# Substitutions in a minibinder against the tail completion protein

The target is the tail completion protein.

Target sequence: MTLVETMENLAEFLRETVSEYSSEQPSGKKPVAVYAGYPPVAISSEEGPSFIYALATDFTDAQEEPYGTVKVEIGFSVYDENKEDGWRSLFNLMEHVRQALLKHRCIAGRSSLVLPLKGAVSDSQPFPQWEGKITASYTIGQPTEVGINYDGF

Starting binder sequence: SILREGLIKIMKPLQKLLENDTEENLDEVKQAAKETFALFKANGYSRKEFFEFFYVALQQNKDEFGFDEENIDNGLAIAGEATKQ

In silico complex, binder last:
């Protein structure tokens, strides 16, 4: 799977994961939007103000490993106008995604989660948006070096 | 050979994982990879040589197990993670 395919397939998994979540969001009846790669500069009126993005930020082919690794930033921006409790909407969504990523370790049967899974939230939030990130690493394919003959046995 | 049989032993758990993506099924693939790598190491093969043999065994057996090229890549990656030190 390529870097772009990894982001696209992870975004599709996340989209399925959060498909019912909008009914629990203070943002009204609109679903949580999920983007492969950079989130859009402006959110259209047809989309809810809450979103997730999956962006590959690093990739590595380490010496003596038969696979590469991509680090994906899963960014969360959750809209909630409740000054006292709006942060709960962010943490509930992040926890839901955390659970799904840990339960389903492969993307499309083709890339596998590499622990650790790391989460972070800012101590400064752009109210009424609440922001957080989960960093997840996945394996990616690598060309195999040709050289060994297993013939004749 | 016993080494080739060990490589093939990883493929049934891998097929099971690809049909049902669970932590338990992933751990089964990892355990099979660890056991077969230990056998390779005991016979004087490097970790790199183990993966070269595993790749060829996967290609030779892919039709039997229904693996496409990306399933083979995933199998190598899971074995790589399992045998990391």
């Amino acid at each position: 799977m390529t870097l772009v395919e990894t982001m696209e397939n992870l975004a599709e998994f996340l989209r399925e994961t959060v498909s019912e979540y909008s009914s629990e969001q203070p943002s009204g009846k609109k679903p949580v939007a999920v983007y492969a790669g950079y989130p859009p500069v402006a959110i259209s009126s047809e989309e809810g103000p809450s979103f997730i993005y999956a962006l590959a930020t690093d990739f590595t082919d380490a010496q003596e490993e038969p696979y590469g690794t991509v680090k994906v930033e899963i960014g969360f921006s959750v809209y909630d106008e409740n000054k006292e409790d709006g942060w709960r909407s962010l943490f509930n969504l992040m926890e839901h995604v955390r659970q799904a990523l840990l339960k389903h370790r492969c993307i499309a049967g083709r890339s596998s989660l590499v622990l650790p899974l790391k989460g972070a939230v800012s101590d400064s939030q752009p109210f009424p948006q609440w922001e957080g990130k989960i960093t997840a690493s996945y394996t990616i394919g690598q060309p195999t070096e040709v050289g060994i003959n297993y013939d004749g046995f | 050979s016993i080494l080739r049989e060990g490589l093939i032993k990883i493929m049934k758990p891998l097929q099971k994982l690809l049909e049902n993506d669970t932590e338990e099924n992933l751990d089964e693939v990892k355990q099979a990879a660890k056991e077969t790598f230990a056998l390779f190491k005991a016979n004087g093969y490097s970790r790199k040589e183990f993966f070269e043999f595993f790749y060829v065994a996967l290609q030779q057996n892919k039709d039997e197990f229904g693996f496409d090229e990306e399933n083979i890549d995933n199998g190598l990656a899971i074995a790589g993670e399992a045998t990391k030190q």

All structures and effects are computed rather than measured, and each outcome comes from comparing predicted interfaces.

## A77M

Binder Ala77 sits in helix 4 of the starting design, the first parent, which has no reliable placement on the target. Does A77M leave binding intact?

Result: No, it is predicted to impair binding. The mutant cannot be placed either, so no contacts explain the loss. The parent stays, as it does unless a mutant improves on it.

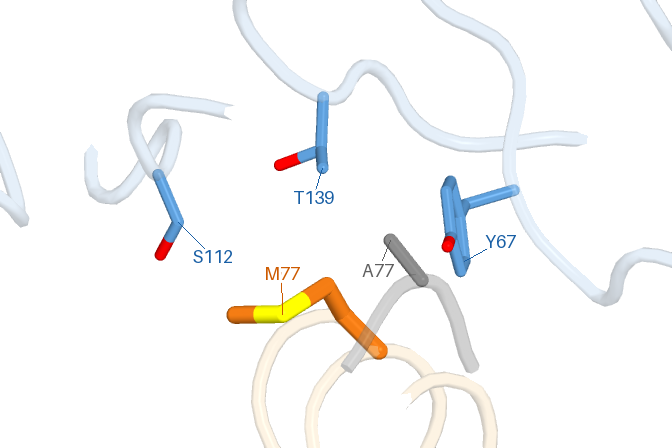
A77M, with the old side chain in gray, the new one in orange, and target Tyr67, Ser112 and Thr139 in blue. The close-ups each come from a single predicted structure, whose polar contacts are dashed; the discussion ignores those that don't recur across predictions.

## N74E

Binder Asn74 is also in helix 4, with its partners likewise unknown. What does N74E do to the interaction with the target?

Result: It loosens the predicted interaction. With the pose still uncertain, neither the added charge nor the added length can be blamed.

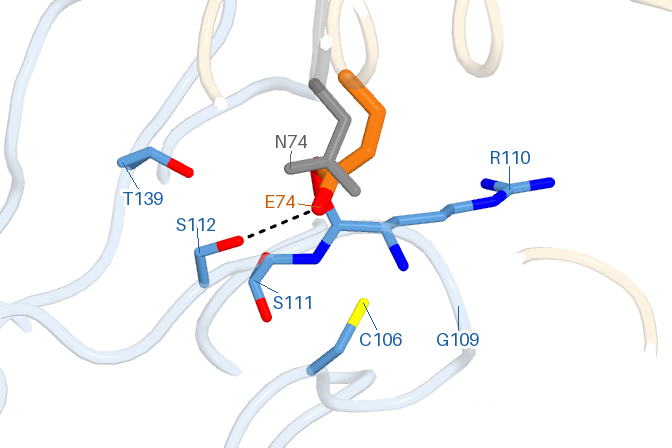
N74E, with target Gly109, Arg110, Ser111 and Ser112.

## Y55H

Binder Tyr55, in helix 3, has no contacts that can be assigned. Is Y55H neutral as far as binding goes?

Result: No, it is predicted to be beneficial, and this mutant becomes the parent. The binder now takes a definite pose, with His55 against target Tyr150. The smaller ring may be easier to accommodate.

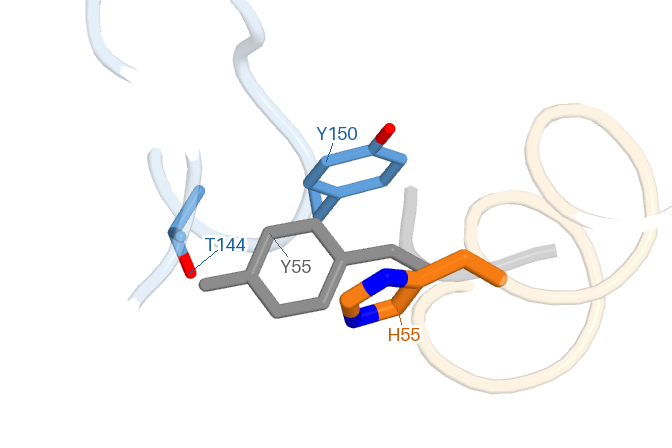
Y55H, with target Thr144 and Tyr150.

## K84Q

Lys84, in the binder's C-terminal loop, hydrogen-bonds to target Tyr67. Does K84Q leave binding intact?

Result: No, predicted binding is severely impaired, and the pose becomes uncertain. Glutamine can also hydrogen-bond, so lysine's reach or positive charge may be what matters.

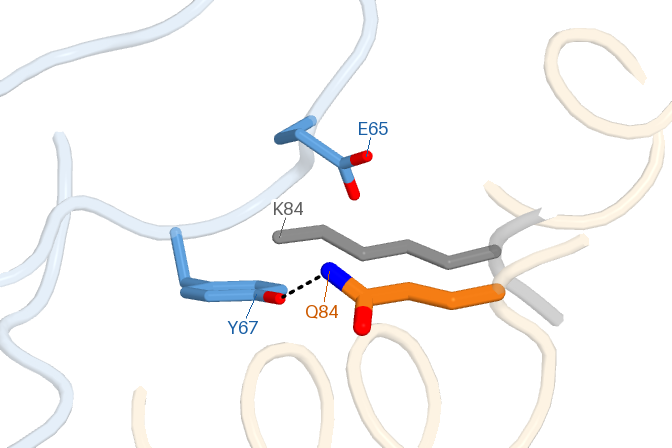
K84Q, with target Glu65 and Tyr67.

## L76Y

Binder Leu76, in helix 4, only grazes target Pro66 and Tyr67. What does L76Y do to the interaction?

Result: It greatly loosens the modelled interaction, leaving no dependable pose. There may be too little room beside this target loop for a rigid aromatic ring.

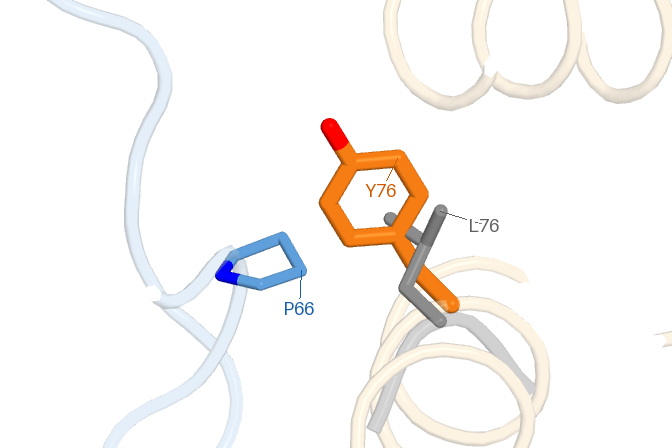
L76Y, with target Pro66.

## K62E

Binder Lys62, in helix 3, makes no consistent contact with the target. Is K62E a neutral change?

Result: No, it is predicted to be highly detrimental, and the binder loses its defined position. Direct contacts do not explain this, though reversing the charge could cause repulsion from acidic target residues.

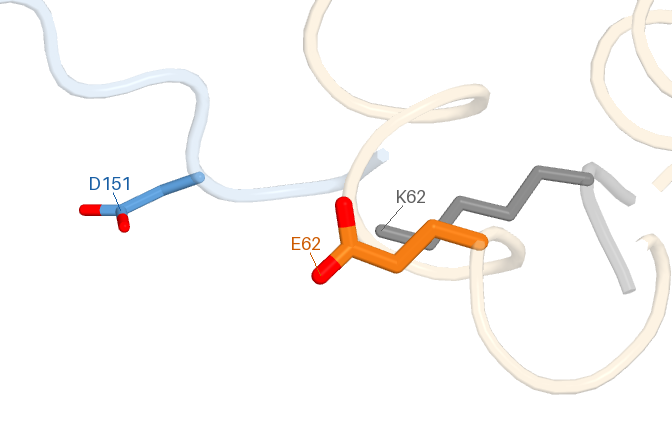
K62E, with target Asp151.

## N71S

Binder Asn71, in helix 4, hydrogen-bonds to the backbone of target Gly109. Does N71S preserve binding?

Result: No, computed binding falls sharply, and no clear pose remains. Serine is polar too, but is probably too short to reach the same backbone.

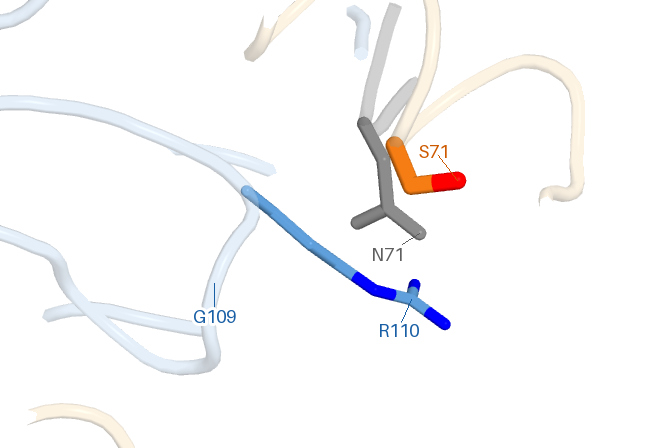
N71S, with target Gly109 and Arg110.

## D73L

Binder Asp73, in helix 4, rests against target Gly141. How does D73L affect the interaction?

Result: It weakens the predicted interaction greatly, and the placement becomes unreliable. A glycine presents mostly polar backbone, which may suit a small polar neighbor better than a bulkier hydrophobic one.

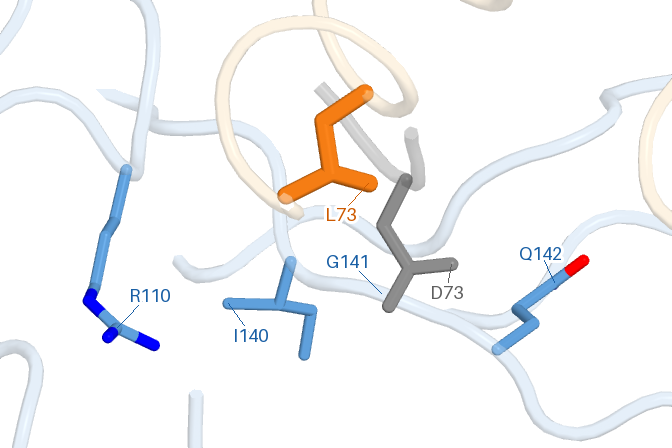
D73L, with target Arg110, Gly141 and Gln142.

## E23V

Binder Glu23, in helix 2, lies against target Arg105 and forms a salt bridge with it. Is E23V neutral for binding?

Result: No, it brings a large predicted benefit and joins Y55H in the parent. Val23 still touches Arg105, without the salt bridge. Elsewhere, binder Leu3 and Phe40 gain contact with target Phe153, and binder Arg4 with target Tyr150. Valine may suit the hydrocarbon portion of the arginine, although the gain could also reflect better seating of the whole binder.

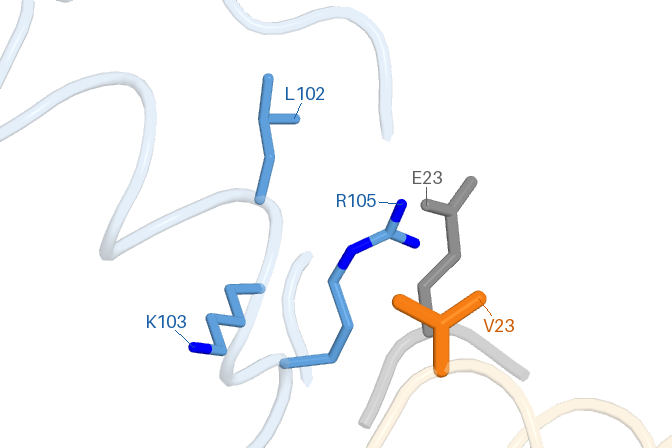
E23V, with target Leu102, Lys103 and Arg105.

## R4Y

Binder Arg4, in helix 1, hydrogen-bonds to target Tyr150 and lies against both it and Phe153. Does R4Y leave binding intact?

Result: No, it impairs predicted binding. Tyr4 keeps only the Phe153 contact, which binder Leu7 now shares. Binder Val56, Ala57 and Lys84 lose target Val146, Tyr150 and Glu65, respectively. A stiff ring probably cannot reproduce arginine's flexible reach and hydrogen bonding.

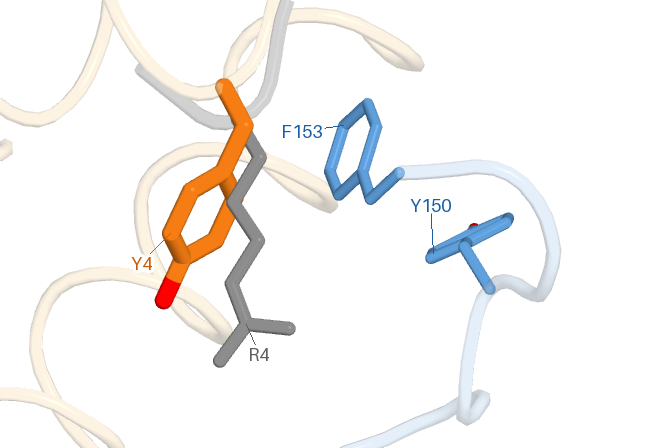
R4Y, with target Tyr150 and Phe153.

## G80F

Binder Gly80, in helix 4, lightly brushes target Glu65, Pro66 and Tyr67. What does G80F do to the interaction?

Result: It loosens the computed interaction drastically, and the mutant finds no settled pose. Glycine likely leaves space for the target loop that a phenyl ring would crowd.

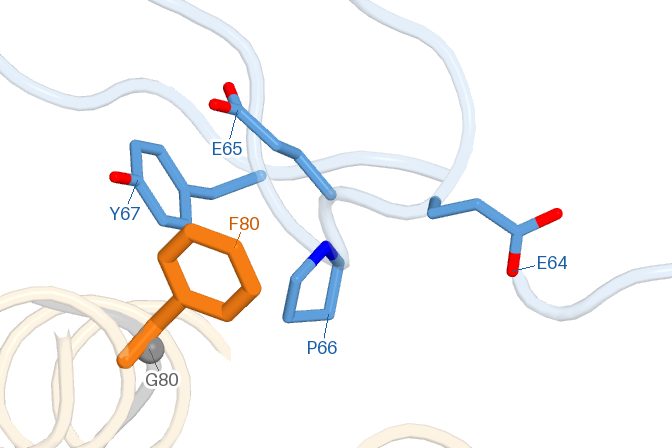
G80F, with target Glu64, Glu65, Pro66 and Tyr67.

## K84F

In the current parent, the binder's loop residue Lys84 lies against target Glu65. Is K84F a neutral substitution?

Result: No, it is predicted to be very harmful, with no trustworthy pose. Both glutamine and phenylalanine fare badly here, suggesting that a positive charge helps near this acidic target loop.

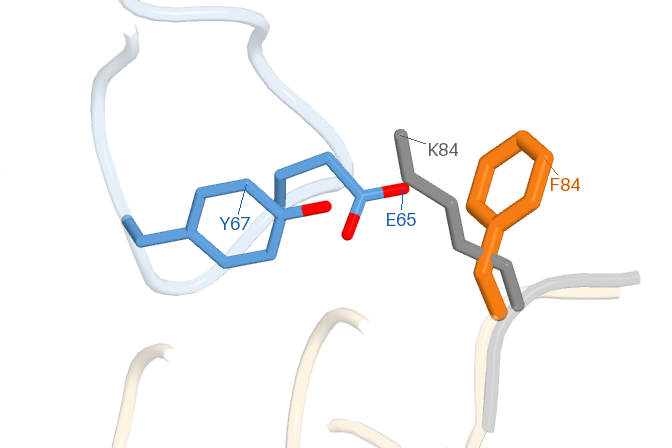
K84F, with target Glu65 and Tyr67.

## N74Q

Binder Asn74, in helix 4, now nestles against target Gly109, Arg110 and Ser111, hydrogen-bonding to the Gly109 backbone and to Ser112. Does N74Q leave binding intact?

Result: No, it strongly impairs predicted binding, and the pose is no longer defined. Glutamine keeps the amide but adds a methylene group. Since the similarly long glutamate also does worse, the site probably requires asparagine's shorter reach.

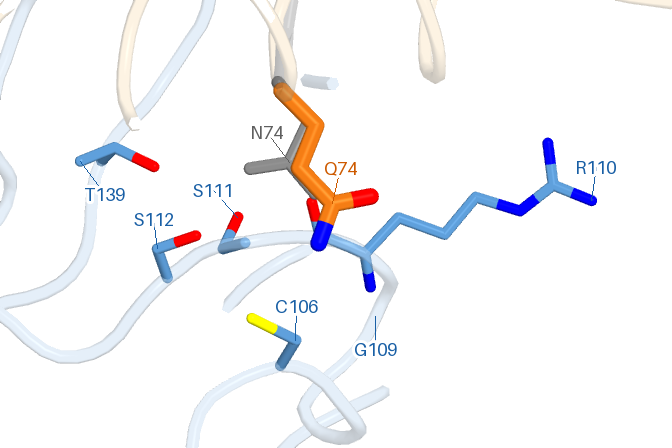
N74Q, with target Gly109, Arg110, Ser111 and Ser112.

## A77L

Binder Ala77, in helix 4, now sits against target Tyr67 and Thr139. What does A77L do to the interaction?

Result: It greatly loosens the predicted interaction, and the binder cannot be placed reliably. Together with the methionine mutant, this suggests a space that fits only a small side chain.

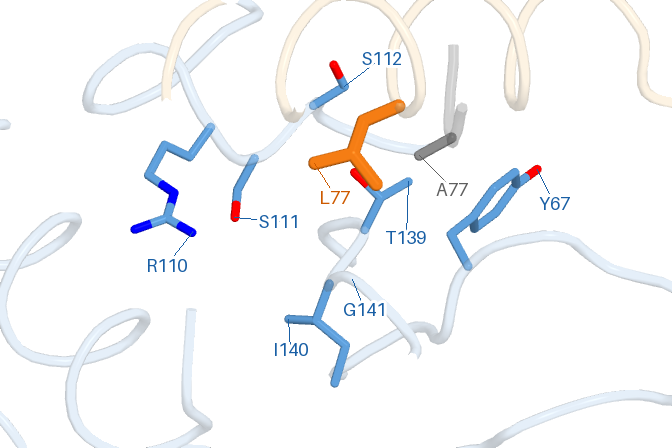
A77L, with target Tyr67, Ser112 and Thr139.

## Q60P

Binder Gln60, in helix 3, touches target Tyr150. Is Q60P neutral as far as binding goes?

Result: No, it is highly detrimental in the prediction. Pro60 has no lasting target contact, and the binder shifts. Its Leu3, Arg4 and Leu18 lose their packing with target Phe153, Tyr150 and Gly109, respectively, while its Leu17 meets Gly109 and its Asp21 hydrogen-bonds to the backbone of target Ala108. Proline probably distorts helix 3.

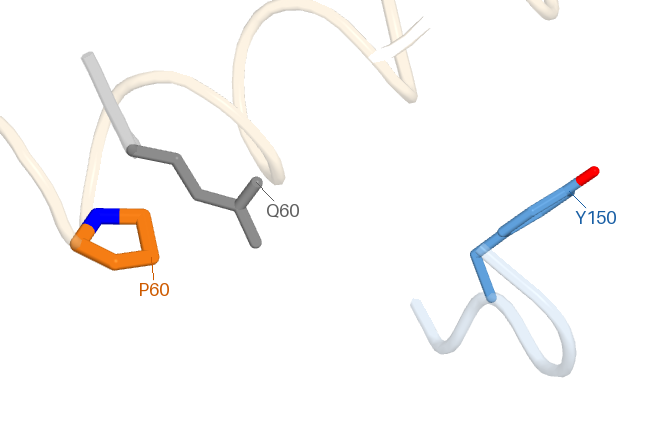
Q60P, with target Tyr150.

## E81L

Binder Glu81, in helix 4, hydrogen-bonds to target Tyr67 and contacts both it and Val114. Does E81L leave binding intact?

Result: Yes, and predicted binding improves, making this mutant the parent. Leu81 keeps both neighbors without the hydrogen bond, and their largely nonpolar surface probably prefers leucine to a charged group. Elsewhere, binder Glu49 meets target Ile148, and binder Glu52 hydrogen-bonds to the backbone of target Gly147 and Ile148. Binder Lys84 no longer rests on target Glu65.

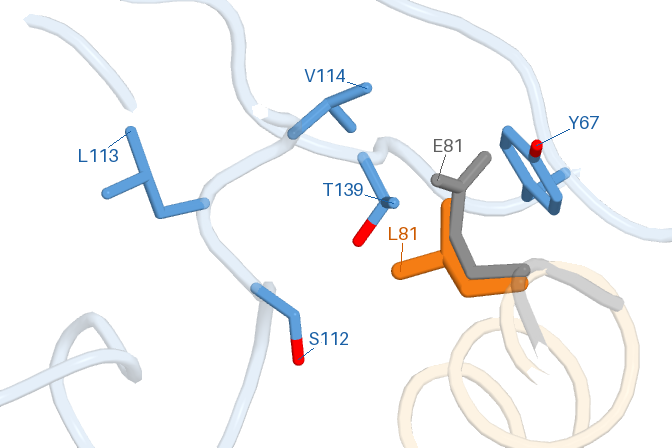
E81L, with target Tyr67 and Val114.

## E52Q

Binder Glu52, in helix 3, leans on target Ile148 as well as making those backbone hydrogen bonds. What does E52Q do to the interaction?

Result: Nothing notable; the predicted interaction holds, and the parent keeps glutamate. Gln52 still touches Ile148 but loses the hydrogen bonds, which suggests that they contribute little.

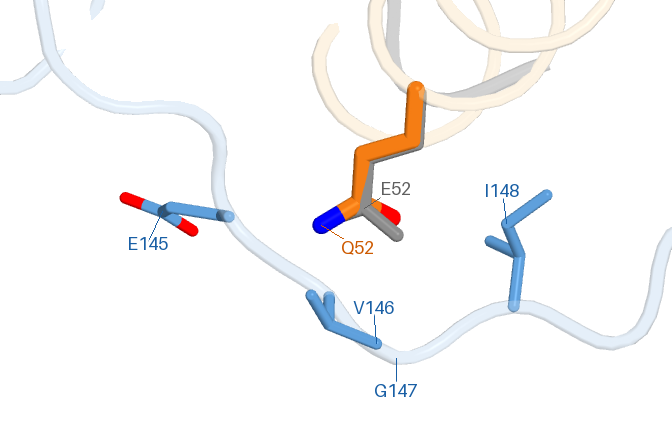
E52Q, with target Gly147 and Ile148.

## D21L

Asp21, in the loop between binder helices 1 and 2, contacts target His104 and Cys106. Its backbone hydrogen-bonds to His104, and it also bonds to the backbone of target Arg105 and Cys106. Is D21L a neutral change?

Result: No, it is predicted to be strongly detrimental. Leu21 finds no consistent partner and the binder moves. Its Leu3, Arg4 and Leu17 lose their packing with target Phe153, Tyr150 and Cys106, respectively, while its Val56 reaches Phe153. Leucine's side chain cannot hydrogen-bond, so a polar anchor is probably lost.

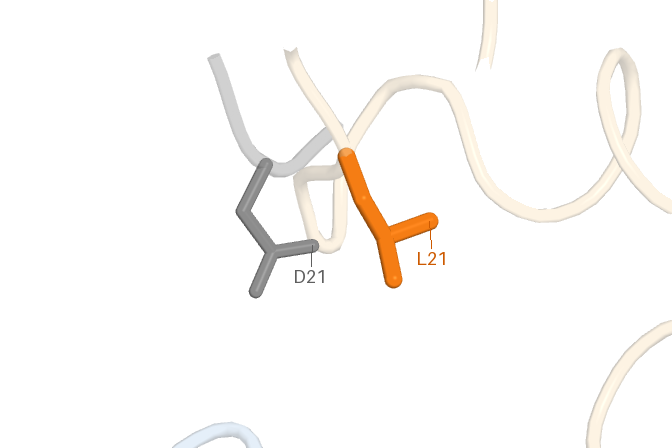
D21L, with the old binder laid onto the new pose.

## F53V

Binder Phe53, in helix 3, lies against target Ile148, Tyr150 and Phe153. Does F53V leave binding intact?

Result: Yes, predicted binding is essentially untouched, and the parent keeps phenylalanine. Val53 retains Ile148 and Phe153 but no longer packs against Tyr150, and neither do binder Arg4, Ala57 and Gln60. That packing appears dispensable here.

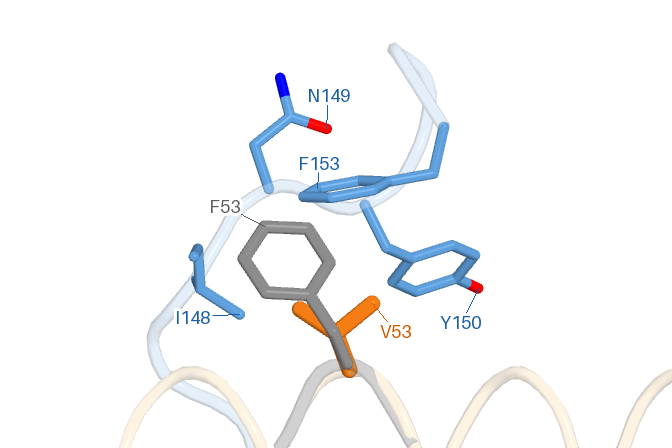
F53V, with target Ile148, Tyr150 and Phe153.

## E23V+Y55H+E81L

The best design carries E23V+Y55H+E81L. It has a well-defined modelled interface and is predicted to bind far better than the starting design.

Final binder sequence: SILREGLIKIMKPLQKLLENDTVENLDEVKQAAKETFALFKANGYSRKEFFEFFHVALQQNKDEFGFDEENIDNGLAIAGLATKQ

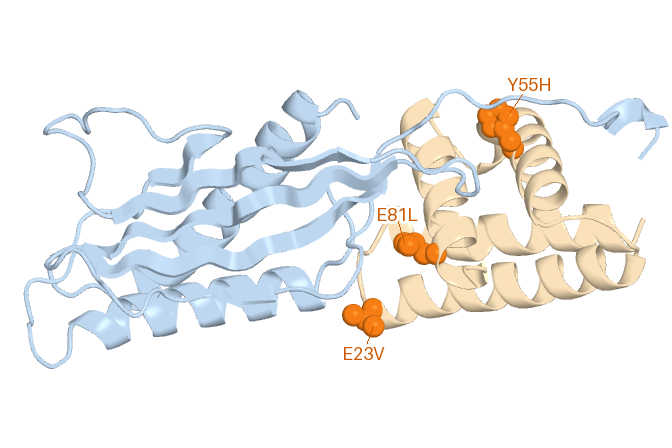
The final complex, with the target in pale blue, the binder in pale orange, and the side chains changed by E23V+Y55H+E81L as orange spheres.

## What this target wants from a binder

Along binder helix 4, the predictions favor a close fit. Asn71 and Asn74 hydrogen-bond to the target's Gly109–Ser112 loop, and Asp73 sits against target Gly141. Near target Tyr67, the binder does best with small residues at 77 and 80 and a hydrophobic leucine at 81.

At the target's His104–Cys106 loop, the predictions favor a hydrogen-bonding aspartate at binder position 21. At 23 they prefer valine to glutamate, even at the cost of a salt bridge.

The target's C-terminal stretch meets binder Leu3, Arg4, Phe40 and helix 3. Arginine is favored over tyrosine at binder position 4, and histidine over tyrosine at 55, where it touches target Thr144 in the final model. Binder positions 52 and 53 tolerate glutamine and valine, respectively.

The predictions argue against adding bulk at binder positions 76, 77 or 80, changing side-chain length at 71 or 74, putting leucine at 21 or 73, and placing proline at 60. They also favor keeping binder Lys62 and Lys84, although neither makes a consistent target contact in the final complex.